# Designing a minibinder against a possible bacterial reductase

The binder covered a largely hydrophobic surface of a possible bacterial reductase, or perhaps one domain of it. This surface comprised the target's N-terminal strand, neighbouring strands and loops, and one face of its C-terminal helix. The 64-residue binder laid its first helix across this surface and paired its single strand with the target's strands, with a second helix following.

Target sequence: MEMGQTTQIIDLVEEELPLYTPKIQAQQGIPDKVKELAQTLLNTDGMIFVAPEYNGGIPPTLNNAIAWLSVSGDDWRRCFNGKPAMVATYSGGGGQYVLLAMRSQLSYIGMNVVGRQIITNASKPFSIDSAKEVVKQLINLC

Starting binder: MLSEEEKEKLIEMLVELIEEVFEESYENGKERARDVIFTFAGEEFIEKLRKKLKFAKEEVRKRR

Predicted complex (target, then binder):
Amino acid sequence: MEMGQTTQIIDLVEEELPLYTPKIQAQQGIPDKVKELAQTLLNTDGMIFVAPEYNGGIPPTLNNAIAWLSVSGDDWRRCFNGKPAMVATYSGGGGQYVLLAMRSQLSYIGMNVVGRQIITNASKPFSIDSAKEVVKQLINLC
Amino acid sequence: MLSEEEKEKLIEMLVELIEEVFEESYENGKERARDVIFTFAGEEFIEKLRKKLKFAKEEVRKRR
């Protein structure tokens, strides 16, 4: 936890989590990085998921992180259940598919996903005013 | 519970962080990891924010 920071940024590419498989879990157990990530999420009041679109879906890094987190304790939803979330994308394509996929998966694991979202792409530049409204909805759920 | 002022500052900070992630990708023309989770902590986070506000007010006062 960093002094002076009001948020934490978890860059899933930089985390370099090993690929989740039941075989790797059985042979190596739960990586320390996953345990640390789980503890961070458990202490969080809300989350913003930002991801590009990978072939119409969620990036492998995010799917992999959720898989590890779901086996990191007794309750597969323990890091997520009941917590508010919002989704955002910056994508080379339209981004609508990844946003829908994220909403679906986050709702399935028990998160309260904000109804609005941030979509940025080549034809739709980032809107500060729109982003403020979405983030405000997230914070109001906390 | 956050005050309305504290909420507004948190909103602005989070929007700036999202914008920075997006702008960095545009400016460099490079493939960047955008697979991030922004989190914010509960009471511990609020306490850190309040300390920052106290320091900022004290610095302004010293400049009188």

Every structure and outcome here came from a model's prediction, and none from an experiment. Each variant was built on and compared with the best design so far, called the reference. All mutations were in the binder.

## The second helix and the interface rim

The first variant combined p.Glu44Gln and p.Lys52Gly. Glu44 had no stable target contact, and Lys52 only grazed target Gln5. It ranked about level with the starting design, which remained the reference. Gln44 brushed target Gly4 and Thr6, while Gly52 touched nothing consistently, suggesting that both positions were peripheral.

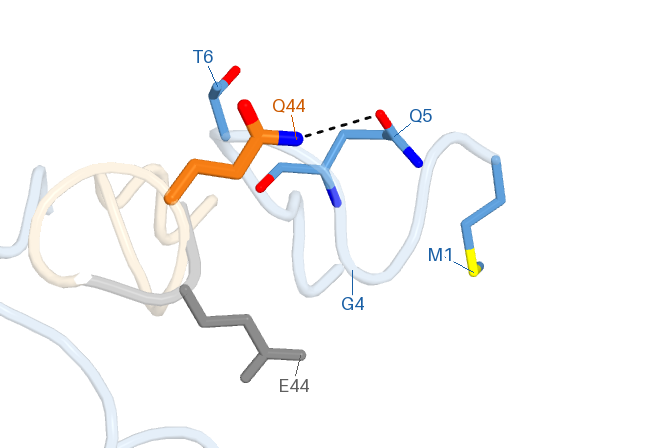
The p.Glu44Gln site near target Gly4, Gln5 and Thr6, with the old side chain gray, the new one orange and target residues blue. These views use one predicted model apiece and draw its polar contacts as dashes; the discussion ignores those that don't recur across predictions.

Next came p.Gly42Ala, at a glycine that skimmed target Asn43 and Asp45, and p.Lys48Glu, at a lysine with no lasting contact. Predicted affinity was essentially unchanged. Ala42 rested on target Asp45 and hydrogen-bonded to it through its backbone, and Glu48 grazed target Thr6, additions apparently too small to matter.

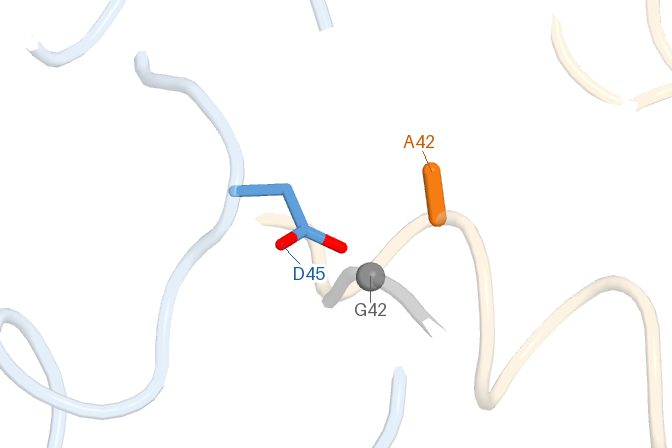
The p.Gly42Ala site beside target Asp45, with the old binder overlaid on the new pose.

With p.Glu12Val and p.Ala33Phe, the changes fell on a first-helix residue that brushed target Lys132 and a loop residue with no steady partner. The variant scored alongside the reference. Val12 stayed marginal, and although Phe33 reached target Pro52 and Tyr54, this extra surface brought no evident benefit.

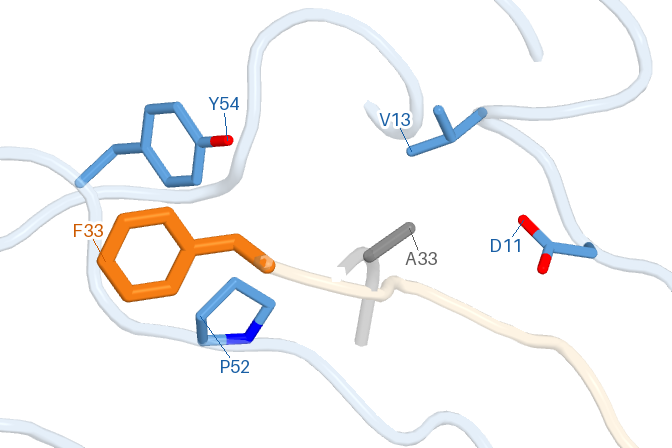
The p.Ala33Phe site with target Pro52 and Tyr54.

## The paired strand and its flanks

Two strand residues changed in p.Phe38Ile and p.Thr39Ile. Phe38 had lain against target Ile9 and Ile48, and Thr39 against target Thr44. This variant ranked better and became the reference. Backbone pairing survived, Ile38 kept its contact with target Ile48, and Ile39 spread across target Gln8, Ile10 and Thr44. Isoleucine is both hydrophobic and well suited to strands, which may explain the pair's advantage.

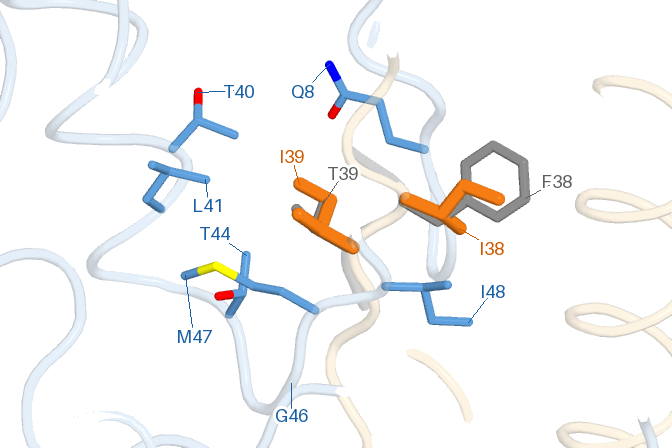
The p.Phe38Ile and p.Thr39Ile sites with target Gln8, Thr44 and Ile48.

The following variant carried p.Leu17Lys, p.Gly42Ile and p.Glu44Ala. Leu17 had touched target Thr7 and Ile9, Gly42 had a backbone hydrogen bond to target Asp45, and Glu44 skimmed target Gln5. Predicted affinity increased, and all three were carried forward. Lys17 added target Gln8, Ile42 settled against target Asp45 and Cys142, and Ala44 grazed target Thr6. The added bulk at 42 plausibly helped, although it was not tested alone.

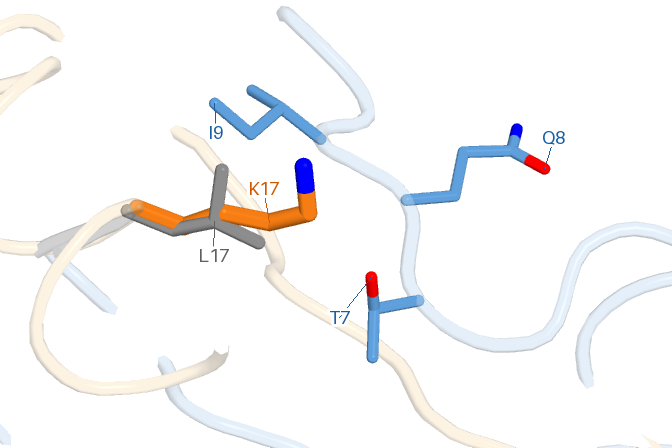
The p.Leu17Lys site along target Thr7, Gln8 and Ile9.

In p.Phe22Tyr, p.Ala41Gly and p.Lys51Asn, the best-connected residue was Phe22, which sat among target Val50, Thr89, Tyr90, Ile118, Thr120 and Phe126. Ala41 paired with the backbone of target Thr6, and Lys51 was free. The ranking hardly moved. Tyr22 kept those neighbours and hydrogen-bonded to the backbone of target Thr89, perhaps just repaying the cost of burying a hydroxyl. Gly41 added backbone pairing with target Gln5.

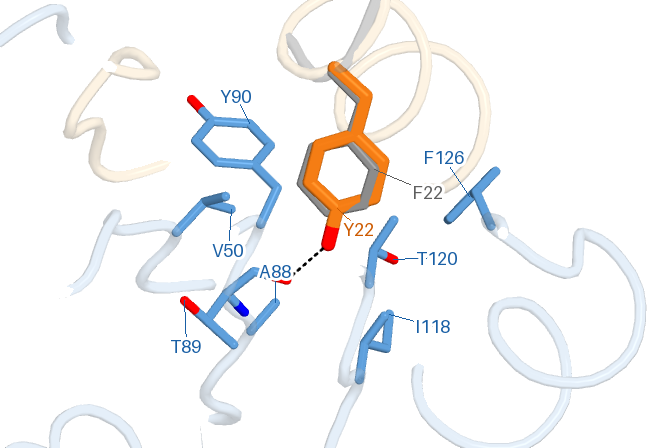
The p.Phe22Tyr site among target Val50, Thr89, Tyr90 and Phe126.

Three side chains shrank in p.Phe40Ser, p.Ile42Ala and p.Ala44Gly. Phe40 had contacted target Asp45, Gly46, Leu138 and Cys142, Ile42 shared Asp45 and Cys142, and Ala44 brushed target Thr6. The variant scored far below the reference. Ser40 and Ala42 retained only backbone hydrogen bonds, and Gly44 lost contact. Uncovering the hydrophobic end of the target's last helix was the likely cost.

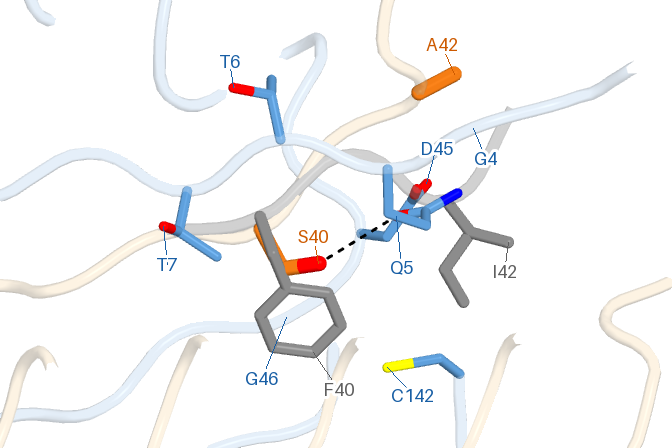
The p.Phe40Ser and p.Ile42Ala sites with target Asp45, Gly46 and Cys142.

The loops on either side of the strand received p.Lys30Pro and p.Ala41Asn. Lys30 had no steady contact, while Ala41 bonded to the backbone of target Thr6. The pair scored above the reference and replaced it. Pro30 lay against target Tyr90, Ser91 and Gly92, and Asn41 added a hydrogen bond to the backbone of target Asn43. Either a stiffer loop or the new polar anchor could have contributed.

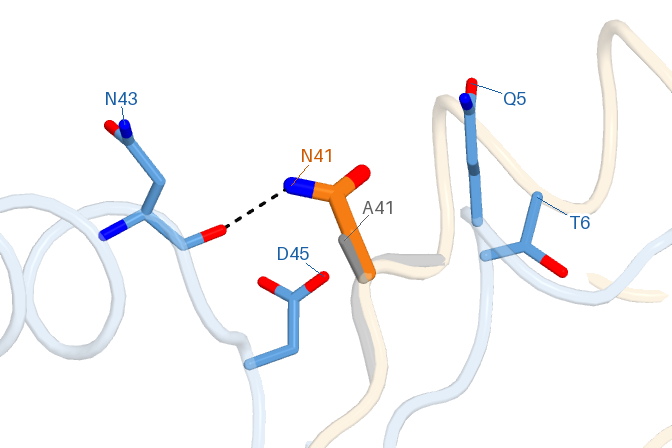
The p.Ala41Asn site near target Thr6 and Asn43.

The mutations p.Ile39Thr and p.Ile42Leu replaced isoleucines that touched target Gln8, Ile10 and Thr44, and target Asp45 and Cys142, respectively. Predicted affinity held roughly steady, and neither was kept. Leu42 reproduced the old contacts, whereas Thr39 packed only against target Thr44. This hinted that the earlier strand gain owed more to position 38 than to 39.

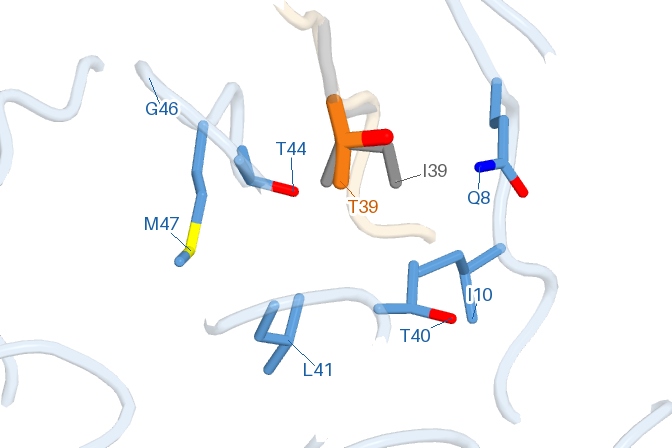
The p.Ile39Thr site with target Gln8, Ile10 and Thr44.

Aromatic rings entered with p.Ile38Tyr and p.Asn41Phe, where Ile38 had rested on target Ile48 and Asn41 had bonded to target Thr6 and Asn43. The result ranked far worse. Tyr38 touched target Ile9 and Ile48, and Phe41 lay on target Thr6, Asn43 and Thr44 but lost the bond to Asn43. Binder Leu14 and Lys17 both left target Thr7, so the extra bulk may have crowded the first helix.

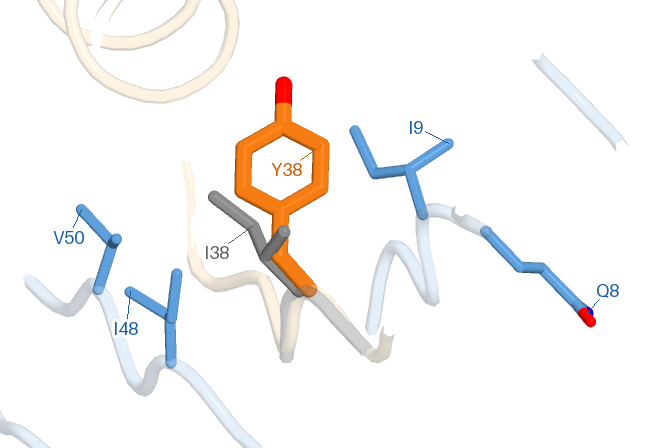
The p.Ile38Tyr site between target Ile9 and Ile48.

## The first helix and the adjoining loop

One variant joined p.Lys7Phe, p.Leu14Tyr and p.Ala33Pro. Lys7 had hydrogen-bonded to target Asn140, Leu14 had nestled among target Thr7, Ile48, Val135 and Ile139, and Ala33 touched target Pro52. Predicted affinity decreased. Phe7 traded the hydrogen bond for contact with target Lys136 and Ile139, Tyr14 lost target Ile48, and Pro33 stayed on Pro52. A large polar ring probably fitted the aliphatic site at 14 poorly, though the lost bond may also have counted.

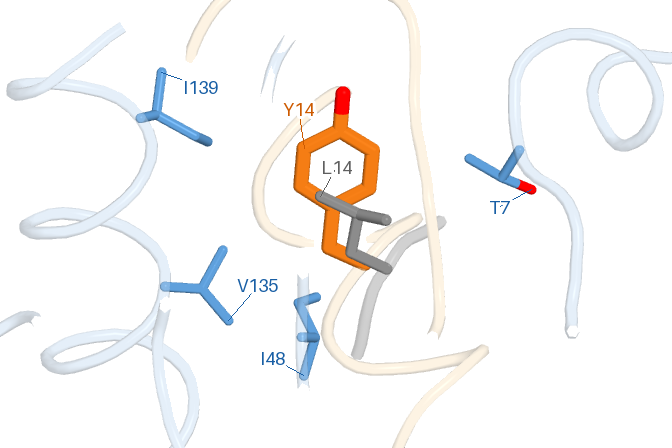
The p.Leu14Tyr site with target Ile48, Val135 and Ile139.

Polar residues were introduced by p.Leu10Gln, p.Phe22Lys and p.Ile38Thr. Leu10 had covered target Ile139, Phe22 had filled the pocket between target Val50 and Phe126, and Ile38 had met target Ile48. The variant fell far below the reference. Gln10 still reached Ile139, but Lys22 retained only target Tyr90 and Phe126, and Thr38 kept just its backbone pairing. Lost hydrophobic burial was the probable cause.

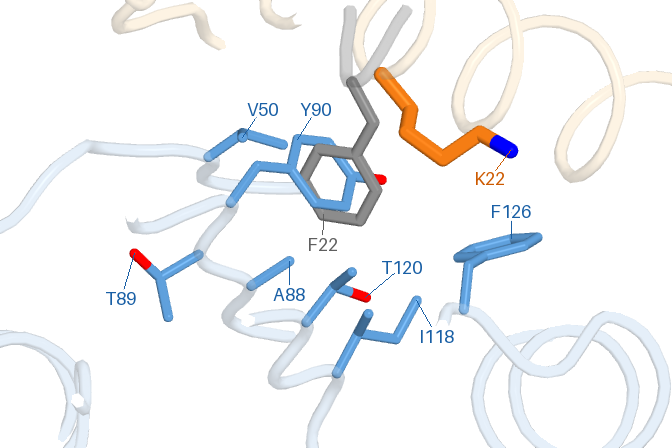
The p.Phe22Lys site among target Val50, Tyr90 and Phe126.

The pair p.Lys17Leu and p.Glu19Val removed charges lying against target Thr7 to Ile9 and target Phe126, respectively. It ranked about the same as the reference. Leu17 touched only target Ile9, and Val19 remained on Phe126. Neither charge seemed essential, which also argued against Lys17 having driven the earlier gain.

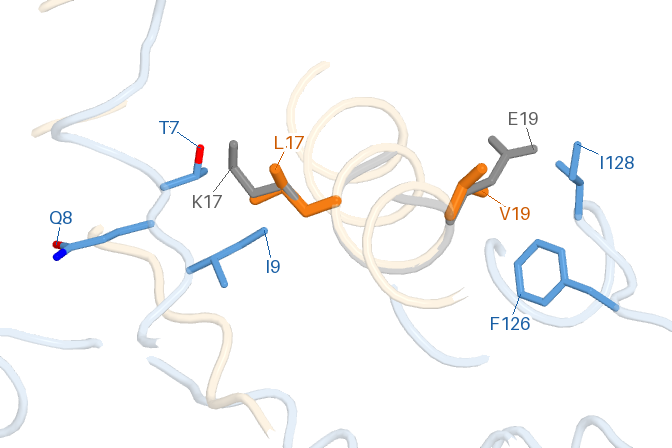
The p.Lys17Leu and p.Glu19Val sites with target Ile9 and Phe126.

Then p.Arg34Leu replaced a loop arginine that formed a salt bridge with target Asp11, while p.Lys62Asp altered a second-helix residue with no stable contact. Predicted affinity increased, making this the new reference. Leu34 only brushed target Asp11, Val50, Ala51 and Pro52, and Asp62 stayed clear. Binder Val21 and Val36 gained target Ile9 and Ile10, respectively, but other contacts vanished, leaving the improvement without a clear explanation.

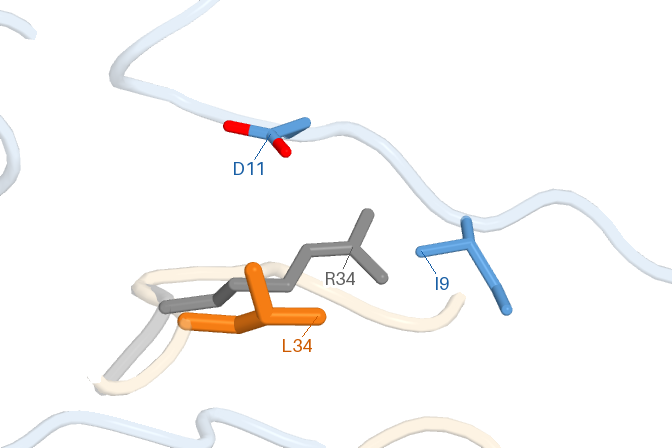
The p.Arg34Leu site near target Ile9 and Asp11.

For p.Leu10Ile and p.Val15Phe, the original partners were target Ile139 for Leu10 and target Ala131, Lys132 and Val135 for Val15. The variant scored level with the reference. Ile10 kept its partner, while Phe15 gained target Phe126 and Ile128 but gave up Val135. Binder Lys7 also lost its hydrogen bond, so gains and losses may have cancelled.

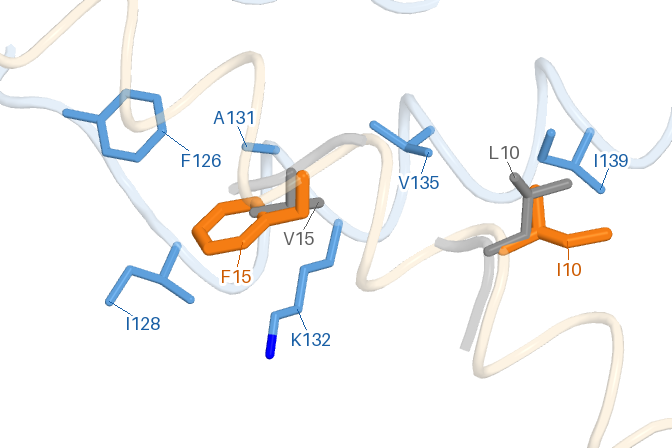
The p.Val15Phe and p.Leu10Ile sites with target Phe126, Ile128 and Ile139.

Another variant combined p.Pro30Ala, p.Val36Leu and p.Lys48Glu. Pro30 had touched target Tyr90 and Gly92, Val36 had spanned target Ile9, Ile10, Asp11 and Val50, and Lys48 lay on target Thr6. It ranked worse. Ala30 lost contact, Leu36 kept only Ile9 and Val50, and Glu48 hydrogen-bonded to Thr6. As Glu48 had been tolerated before, the loop and strand mutations were the likelier causes.

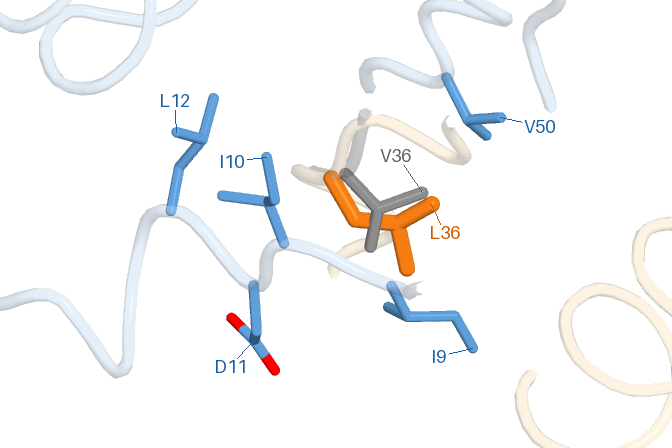
The p.Val36Leu site with target Ile9, Ile10, Asp11 and Val50.

The end of the first helix changed with p.Phe22Leu, p.Tyr26Glu and p.Asn28Arg. Phe22 had occupied its hydrophobic pocket, Tyr26 grazed target Tyr90, and Asn28 had no steady partner. This set scored above the reference and was adopted. Leu22 kept target Val50, Thr89, Tyr90 and Phe126, Glu26 leaned on Tyr90, and Arg28 remained free. Binder Glu8 gained a salt bridge with target Lys132, so the helix may have reseated more favorably.

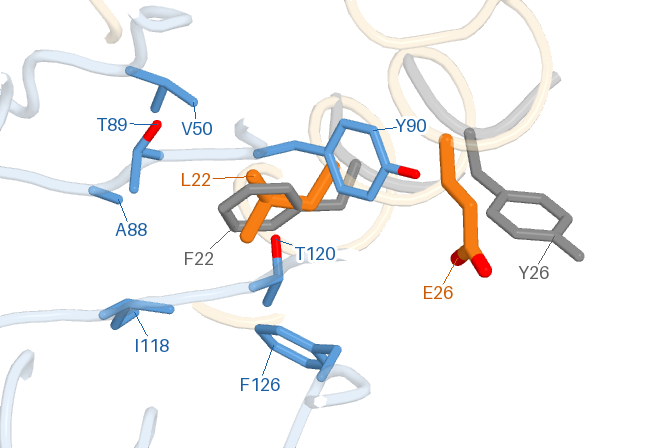
The p.Phe22Leu and p.Tyr26Glu sites with target Val50, Tyr90 and Phe126.

## Around the target's C-terminal helix

Lysines were placed by p.Leu14Lys and p.Ile42Lys, where Leu14 had contacted target Ile48 and Val135, and Ile42 target Asp45 and Cys142. Predicted affinity decreased. Lys14 kept the same hydrophobic neighbours, probably a costly setting for a charge. Lys42 exchanged packing on Cys142 for a hydrogen bond to its backbone, and binder Glu8 lost its salt bridge.

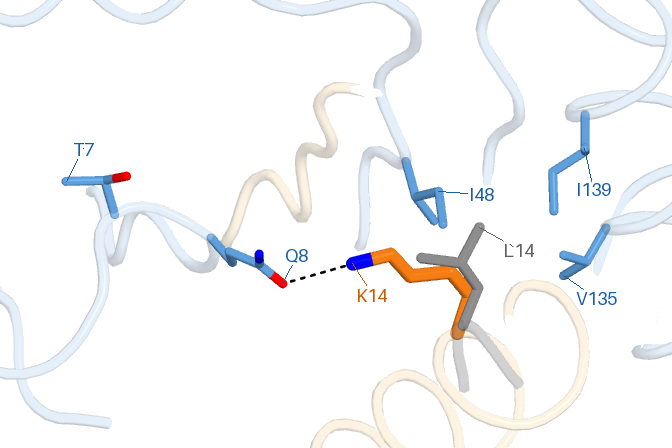
The p.Leu14Lys site with target Ile48 and Val135.

Both ends of the strand were altered by p.Asp35Ile and p.Phe40Lys. Asp35 had hydrogen-bonded to target Leu12, Thr61 and Leu62, and Phe40 had lain against target Asp45, Gly46, Leu138, Ile139 and Cys142. The variant ranked far worse. The pose shifted, with Ile35 moving to target Ile9, Asp11 and Val50, and Lys40 bonding to target Thr6 and Gln8. Losing a polar and a hydrophobic anchor together probably unseated the strand.

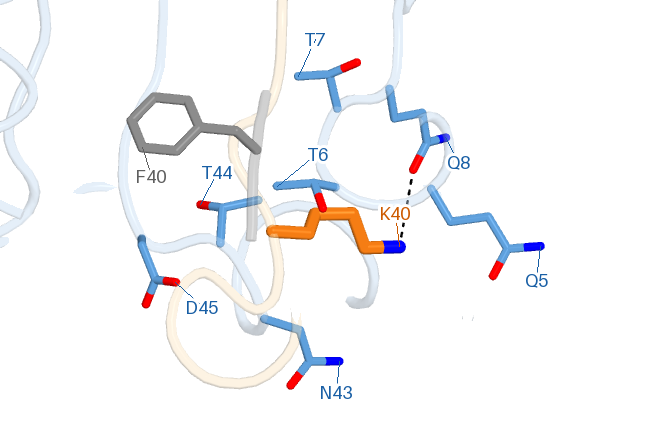
The p.Phe40Lys site with target Thr6, Gln8 and Asp45.

## The interface as a whole

The best design was the variant that introduced p.Phe22Leu, p.Tyr26Glu and p.Asn28Arg. From earlier references it inherited Lys17, Pro30, Leu34, Ile38, Ile39, Asn41, Ile42, Ala44 and Asp62. It ranked far better than the start, with a confidently predicted interface.

Final binder: MLSEEEKEKLIEMLVEKIEEVLEESEERGPERALDVIIIFNIEAFIEKLRKKLKFAKEEVRDRR

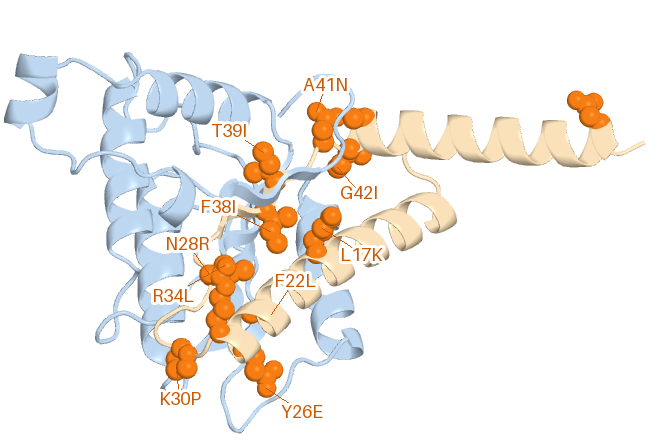
The final complex, with the target pale blue, the binder pale orange and side chains that differ from the start as orange spheres.

The predictions favored a binder strand, residues 36 to 40, that paired with the target's backbone on both sides. Beta-branched hydrophobic residues suited 36 to 38, while 39 accepted isoleucine or threonine. Phe40 and an aliphatic residue at 42 covered the area around target Leu138 and Cys142. At the strand's ends, Asp35 and Asn41 supplied hydrogen bonds, and nearby Pro30 rested on target Tyr90.

On the binder's first helix, the predictions favored leucine at 14, facing target Ile48 and Val135, and a large uncharged side chain at 22, facing target Val50 and Tyr90. Ile11, Val15 and Ile18 completed the hydrophobic face, with Lys7 and Glu8 making polar contacts at its edge.

Because mutations came in groups, individual penalties remained inferences. The predictions nevertheless disfavored lysine at binder positions 14, 22 and 40, tyrosine at 14 and 38, and small polar residues at 38 and 40. Extra contacts at the rim alone brought little predicted benefit.